Mutating a nanobody against a BIG2 domain-containing protein

The target is a BIG2 domain-containing protein from a Marinimicrobia bacterium: MKYLKIYLYLPFLLSSLFLSCEDKNASYIQVPSSIVITPVNSILKPNESIQLYSLVIDKNNSKIDEPEVVWSSTNELVASVNQKGLVTTKSKGSVTIIATVGTIQGMAEIVVSTTRRRVLSEMFTSST

The starting nanobody, numbered sequentially like the target: QVQLVESGGGLVQAGDSLRLACAASGITFSSYAMGWFRQAPGKEREYIARIYPITLATYYADSVKGRYTISRDNAKNTAYLQMNSLKPEDTANYYCAASDNPVRLRREEEYDYWGQGTQVTVSS

Computed backbone of the complex, before any changes:
């Protein structure tokens, strides 16, 4: 493709390109904006498991299906997490579990103790 | 600069297997999702499969699920497509593609780099 021939058409095509964006960031491409992890807080005993779920939302507030979600734990000695979001607890302590999609992160907190804390039923009845 | 080069295409009989390879250069291959697409004459380019770079999770179009397997070798900067139980309707030009986006990756617009294609012809 030679540049001089393109220059004859470029002024017309450039004004069309200013009106129609053709880059990879067009409206078809989903850009991750946030990650919600459920449950966001959990209290477990050692040697228990809990499945975490991620919901990845794009900049248009739409769900992203089948993204690459990378799970990690801030302290593997307290609890680990596999690539599907299954947490396995090990020893007493607190840990953050992180779900990452590109540069976007969501977080959940895990507390591992010998005494399990639970949500009081009075809180639920007052919110209804 | 960035090059994706497909190989392994050819003429085969129905029921045969083929393995396609896609050699990449000019990118940090271990950071890129790799995908395969195909295009039969007179048809639109069709998504086939993709593999994520970190988790190695794989996804397939329904038309090839159970017959095709995508894989990668990051040490060789190469993605593969193993095609089993080939049918005449699998006849197409097969393209590999690369994207550093961790999103859905089912549409050709979601891939930044493309190979020139390798022809697969399945005779009955």

Every structure and every effect on binding described here is a computed prediction, not a measurement.

Q: The binder's Tyr52, in CDR2, hydrogen-bonds to the backbone of target Glu66 and lies against Pro67 and Glu68. What does histidine in place of Tyr52 do?

A: Predicted binding is far weaker, with no reliable placement on the target. The smaller, more polar ring may cover this stretch of loop poorly.

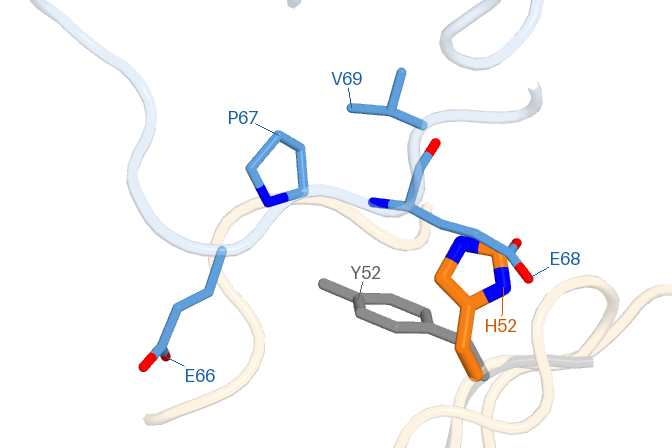
Histidine in place of Tyr52, overlaid on the earlier pose, with the old side chain gray, the new one orange and target residues Glu66 to Val69 blue. Dashes in these pictures mark polar contacts in a single prediction; a bond that most other predictions lack is treated as absent in the text.

Q: The binder's Leu56 only grazes target Glu68. What if glutamate in place of Leu56 accompanies histidine in place of Tyr52?

A: This mutant also ranks far lower and has no dependable pose. Histidine alone does the same, so we learn only that glutamate does not rescue it.

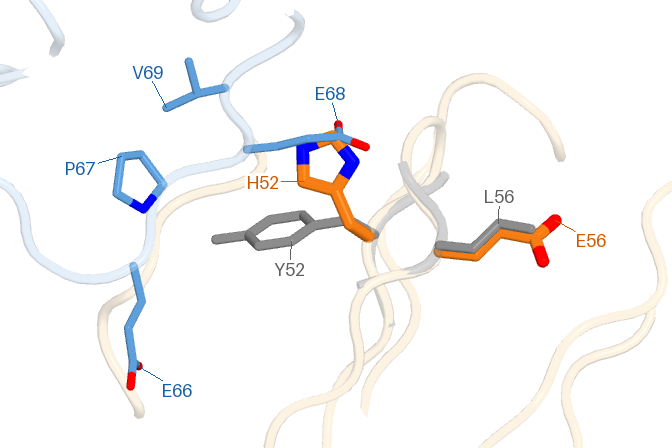
Histidine in place of Tyr52 and glutamate in place of Leu56, overlaid on the earlier pose by target Glu66 to Val69.

Q: In CDR3, Val103 rests against target Pro32 and Ile64. How does leucine in place of Val103 fare together with tryptophan in place of Tyr52?

A: Predicted affinity is lower. Both residues keep their packing partners, and binder Thr55 reaches target Gln83. However, binder positions 50 and 52 lose their hydrogen bonds to the target's Glu66 backbone, and binder Tyr59 leaves that residue. Either larger side chain could be disturbing the fit.

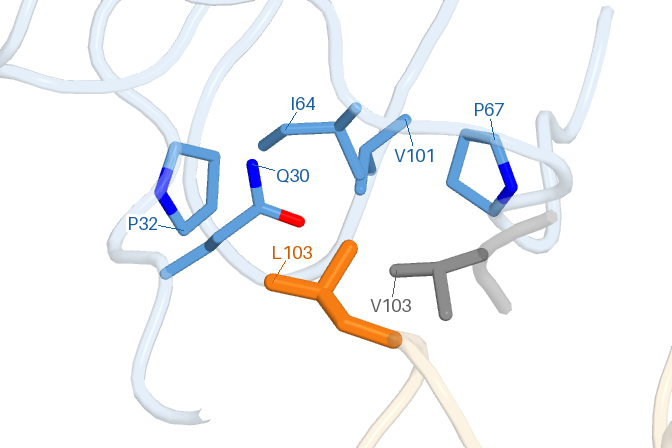
Leucine in place of Val103, near target Pro32, Ile64 and Pro67.

Q: The binder's Arg106 forms a salt bridge with target Glu66. What follows from serine in place of Arg106?

A: Predicted binding is essentially unchanged, although serine makes no lasting contact. Binder Arg50 also pairs with Glu66, which may make this bridge dispensable here. The starting design remains the incumbent, the best so far.

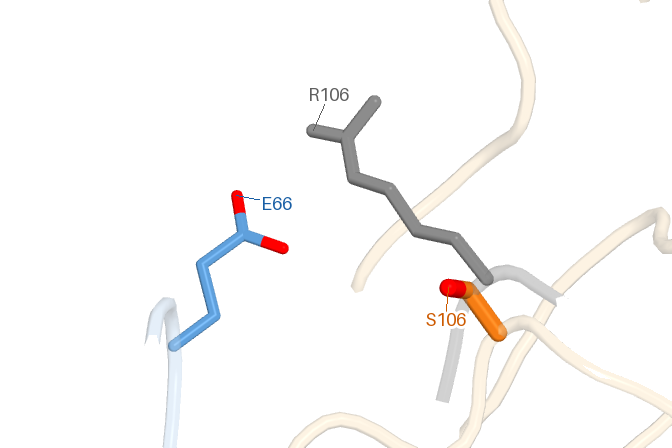
Serine in place of Arg106, with target Glu66.

Q: The binder's Arg104 brushes target Gln30, Ile64, Asp65 and Glu66. What about asparagine in place of Arg104, with phenylalanine in place of Tyr52, the ring beside target residues 66 to 68?

A: Predicted binding is improved, and both mutations enter the incumbent. Asn104 hydrogen-bonds to target Gln30 and, through side chain and backbone, to the Glu66 backbone. Phe52 still lies against target Glu68, though neither it nor binder Arg50 bonds to the Glu66 backbone. Binder Pro102 gains contact with target Gly102, and binder Val103 with target Pro67. The short amide plausibly suits the exposed backbone, but the credit cannot be divided.

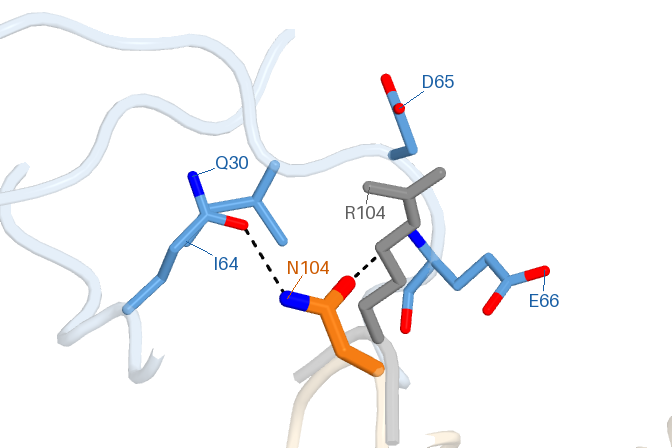
Asparagine in place of Arg104, among target Gln30, Ile64, Asp65 and Glu66.

Q: The binder's Arg50 makes a salt bridge with target Glu66. What is the effect of valine in place of Arg50?

A: The predicted effect is strongly negative, and the complex has no trustworthy arrangement. Valine has neither the reach nor the charge to pair with glutamate, which suggests that this bridge is an anchor.

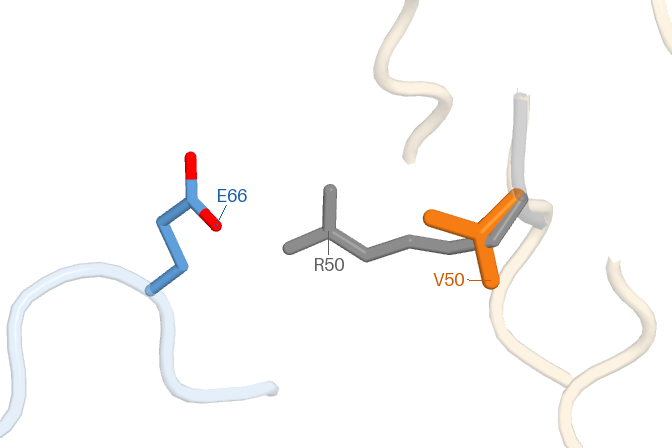
Valine in place of Arg50, overlaid on the earlier pose near target Glu66.

Q: The binder's Ile54 contacts target Glu68 and Val70, bonding to Glu68 through its backbone, while binder Glu109 skims target Ile29. What happens with phenylalanine in place of Ile54 and aspartate in place of Glu109?

A: The mutant ranks about level, so the incumbent stays. Phe54 repeats the isoleucine's contacts, Asp109 only brushes target Asn25, Tyr28 and Ile29, and binder Tyr59 leaves target Glu66. Position 54 may tolerate a larger hydrophobic group because its hydrogen bond comes from the main chain.

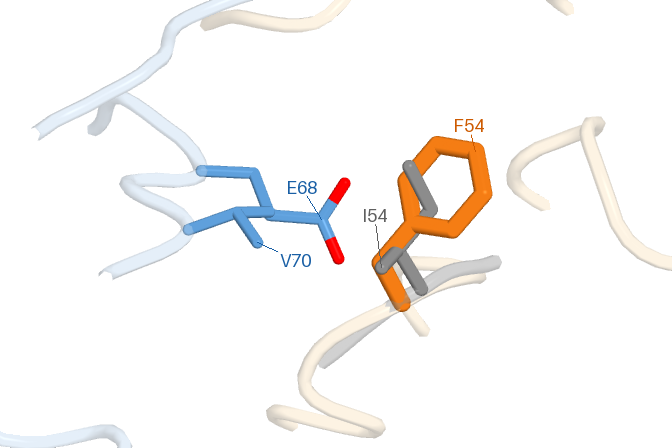
Phenylalanine in place of Ile54, beside target Glu68 and Val70.

Q: The binder's Pro102 shares a backbone hydrogen bond with target Glu68 and nestles against target Val101 and Gly102. How does tyrosine in place of Pro102 do?

A: Predicted affinity is much lower, and no convincing pose emerges. The site probably suits a compact residue, and proline may also hold CDR3 in shape.

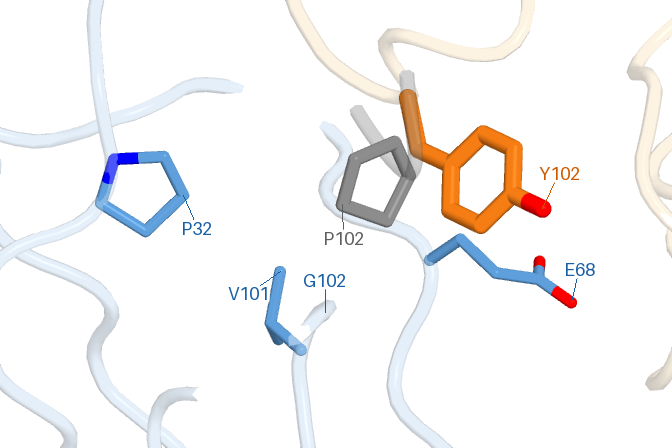
Tyrosine in place of Pro102, with target Pro32, Glu68, Val101 and Gly102.

Q: The binder's Tyr59 leans on target Glu66. What comes of alanine in place of Tyr59?

A: Predicted binding is stronger, and Ala59 joins the incumbent. It hardly reaches Glu66, while binder Phe52 gains contact with target Pro67. Removing the ring may let CDR2 settle more closely against the target loop.

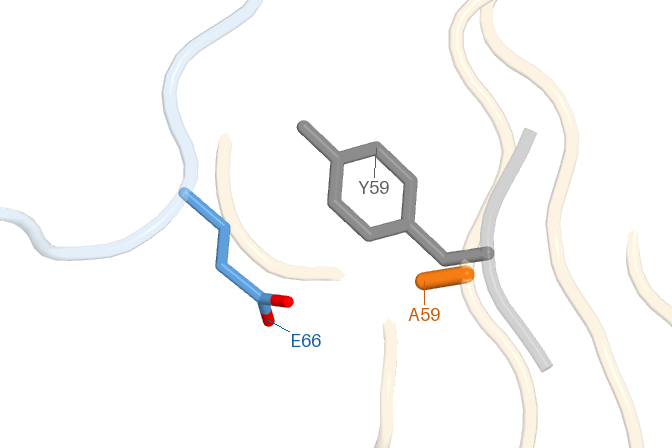
Alanine in place of Tyr59, near target Glu66.

Q: The binder's Thr55 sits against target Glu68, hydrogen-bonding to it through side chain and backbone. Binder Val103 touches target Pro32, Ile64 and Pro67. What about isoleucine in place of Thr55 with leucine in place of Val103?

A: Predicted binding is sharply reduced, leaving the pose uncertain. Isoleucine lacks the hydroxyl that bonds to Glu68, a plausible cause, though this mutant cannot separate the two mutations.

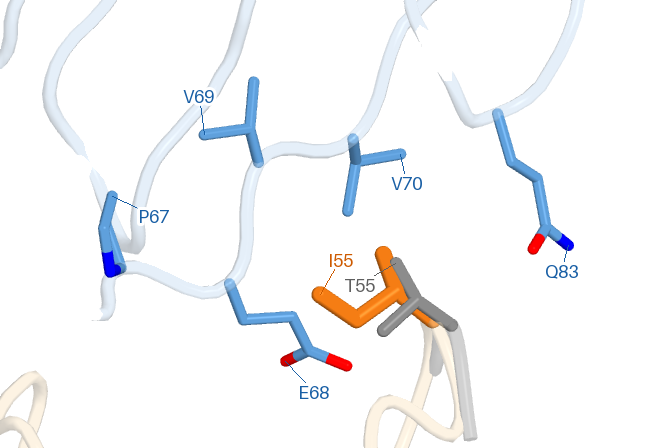
Isoleucine in place of Thr55, overlaid on the earlier pose by target Pro67 to Val70 and Gln83.

Q: What does methionine in place of Pro102 do, where the binder's proline meets target Glu68, Val101 and Gly102?

A: It ranks lower. The backbone bond to Glu68 survives, but the packing against target Val101 and Gly102 is gone. A flexible chain, like the aromatic ring before it, seems unable to reproduce proline's close fit.

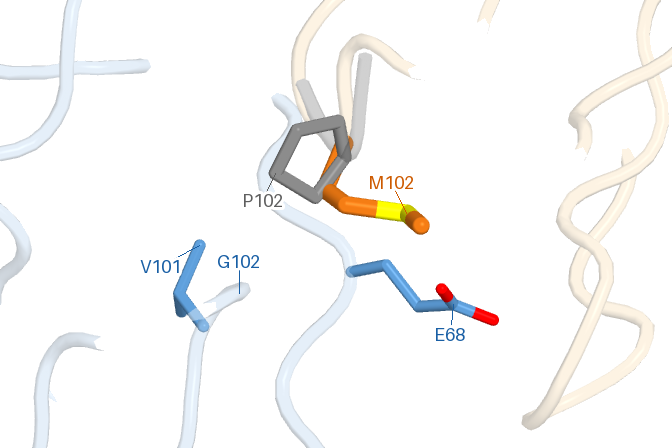
Methionine in place of Pro102, with target Glu68, Val101 and Gly102.

Q: The binder's Phe52 covers target Pro67 and Glu68, and its Asn104 bonds to target Gln30 and Glu66. What is the result of leucine in place of Phe52 and glycine in place of Asn104?

A: Predicted binding is much weaker, with no reliable model of the complex. The mutant gives up both a flat ring and a hydrogen-bonding amide, and either loss could matter.

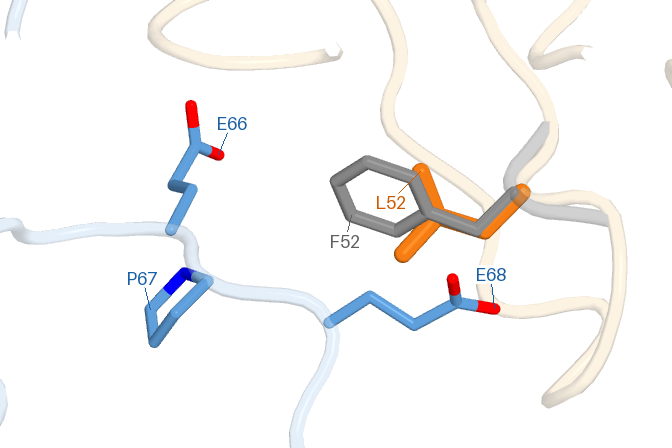
Leucine in place of Phe52, overlaid on the earlier pose by target Glu66, Pro67 and Glu68.

Q: The binder's Pro53 presses on target Glu68. What if alanine in place of Pro53 is paired with glycine in place of Asn104?

A: The predicted effect is negative. Ala53 makes a backbone hydrogen bond to Glu68, and Gly104 keeps the backbone pairing with target Glu66. The amide's bonds to target Gln30 and Glu66 disappear, a likely cost, and binder Glu109 loses contact with target Tyr28.

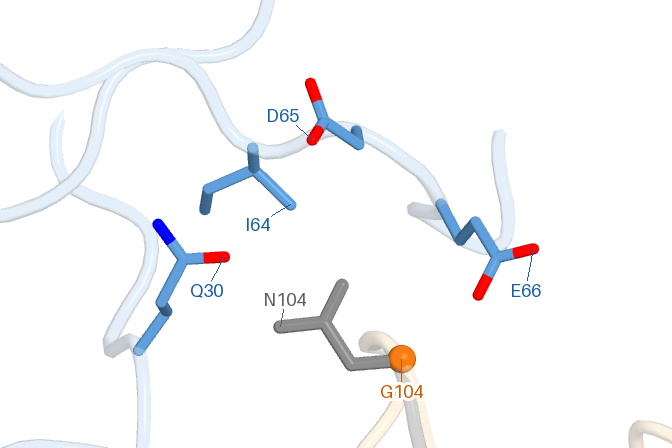
Glycine in place of Asn104, among target Gln30, Ile64, Asp65 and Glu66.

Q: The binder's Arg107 and Glu109 both rest on target Tyr28, in a helix. How do phenylalanine in place of Arg107 and tyrosine in place of Glu109 fare?

A: Predicted affinity stays about the same, and neither is kept. Phe107 has no persistent contact, while Tyr109 lies against target Tyr28 and Ile29. The gain and loss may cancel, or this patch may contribute little.

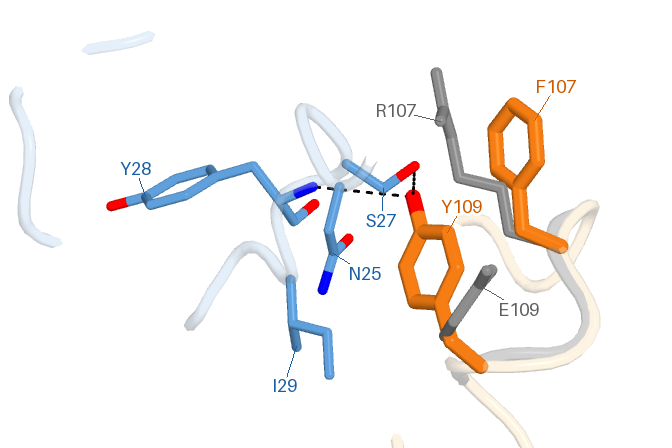
Phenylalanine in place of Arg107 and tyrosine in place of Glu109, by target Asn25, Ser27, Tyr28 and Ile29.

Q: The binder's Asn101 lightly touches target Ile29 and Gln30. What does arginine in place of Asn101 do alongside alanine in place of Pro53, which adjoins target Glu68?

A: Predicted affinity is higher, and the incumbent takes both mutations. Arg101 lies against Ile29, probably using its long aliphatic stem, while binder Glu109 leaves target Tyr28. Ala53 again bonds to Glu68, plausibly through the backbone NH that proline lacks. Neither mutation is tested alone, but the result casts suspicion on Gly104 in the earlier Ala53 mutant.

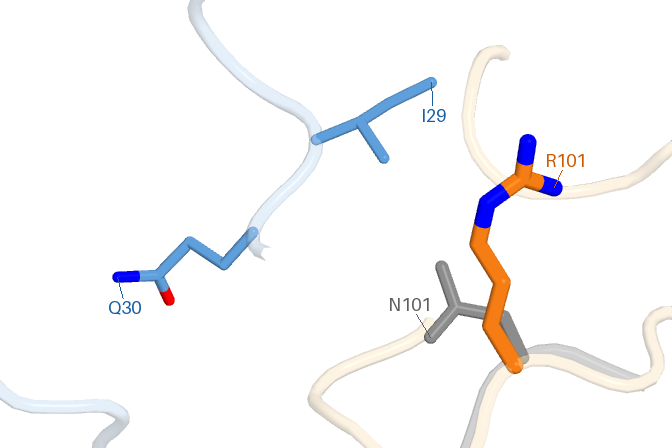
Arginine in place of Asn101, beside target Ile29 and Gln30.

Q: With binder Phe52 against target Pro67 and Glu68, and binder Arg107 against target Tyr28, what follows from proline in place of Phe52 and glutamine in place of Arg107?

A: The mutant ranks much lower. Pro52 contacts only Glu68, binder Ala53 loses its backbone bond, and Gln107 scarcely reaches Tyr28. Since position 107 tolerated an earlier mutation, proline is the likelier cause, removing the ring and perhaps bending CDR2.

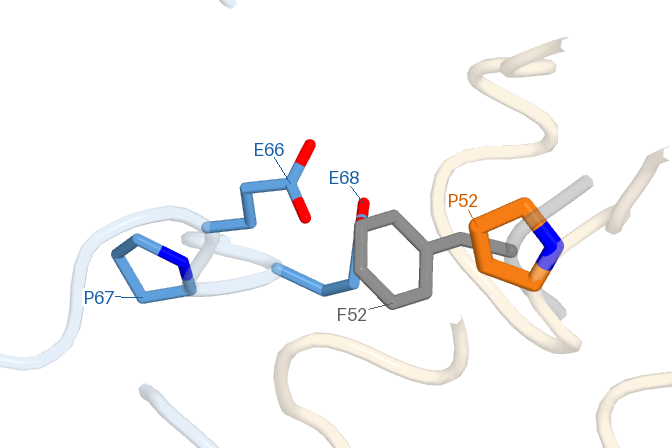
Proline in place of Phe52, near target Glu66, Pro67 and Glu68.

Q: The binder's Arg106 now lies along target Glu66 as well as forming a salt bridge. What about tyrosine in place of Arg106?

A: Predicted binding is reduced. Tyrosine touches Glu66 without the bridge. Binder Ala53 loses its bond to target Glu68, binder Arg101 leaves target Ile29, and binder Pro102 leaves target Gly102. Serine was tolerated in the starting design, so the ring's bulk may be responsible, or the bridge may matter more now.

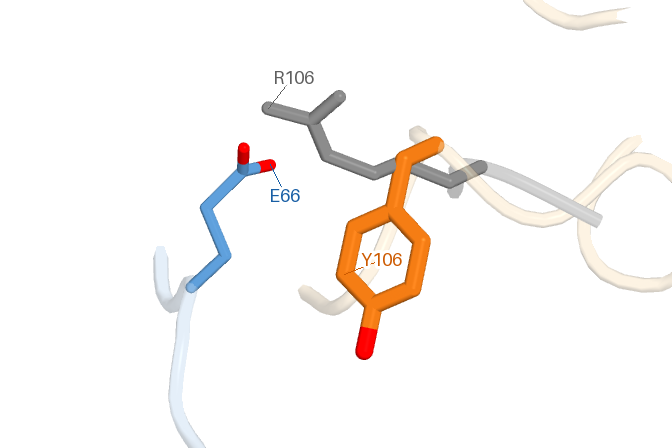
Tyrosine in place of Arg106, with target Glu66.

Q: What does isoleucine in place of Thr55 do by itself, at the binder position that hydrogen-bonds to target Glu68?

A: Predicted binding is far weaker, and the nanobody finds no dependable placement. This mutation suffices without Leu103, probably because it sets a nonpolar group against a carboxylate that had a hydroxyl partner.

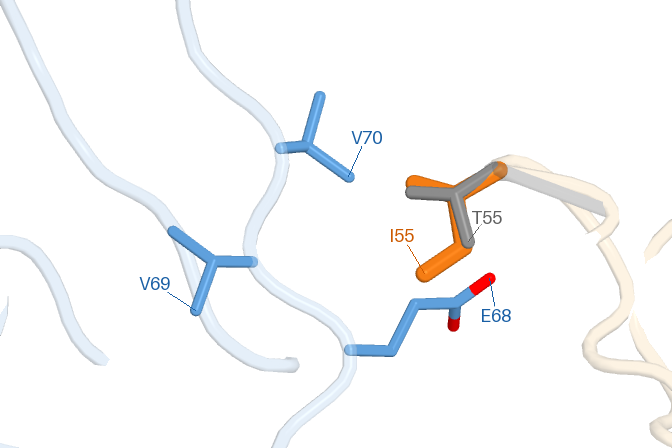
Isoleucine in place of Thr55, overlaid on the earlier pose by target Glu68, Val69 and Val70.

The best design carries Phe52, Ala53, Ala59, Arg101 and Asn104. It ranks far higher than the start, and its interface is predicted with confidence: QVQLVESGGGLVQAGDSLRLACAASGITFSSYAMGWFRQAPGKEREYIARIFAITLATAYADSVKGRYTISRDNAKNTAYLQMNSLKPEDTANYYCAASDRPVNLRREEEYDYWGQGTQVTVSS

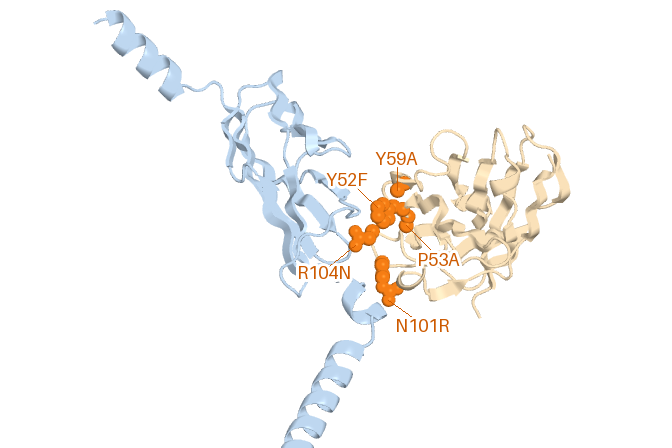
The final complex, with the target pale blue, the binder pale orange and the mutated side chains as orange spheres.

The predictions favor a binder that grips the target's acidic loop from Glu66 to Glu68. Target Glu66 is best served by binder Arg50, supported by Arg106, and by a short amide at 104 that also reaches target Gln30. Target Glu68 calls for the hydroxyl of binder Thr55 and backbone bonds from binder positions 53 to 55 and 102.

Around these polar contacts, the favored binder has phenylalanine at 52 over target Pro67, proline at 102 against target Val101 and Gly102, valine at 103 beside target Pro32 and Ile64, and a small residue at 59. Arg101 against target Ile29 is favored in combination with Ala53. Binder positions 54, 107 and 109 appear more forgiving.

The predictions argue against valine at 50, histidine at 52, isoleucine at 55, larger residues at 102 and tyrosine at 106. Tryptophan, leucine or proline at 52, leucine at 103 and glycine at 104 also look unfavorable, though each was tested only alongside another mutation.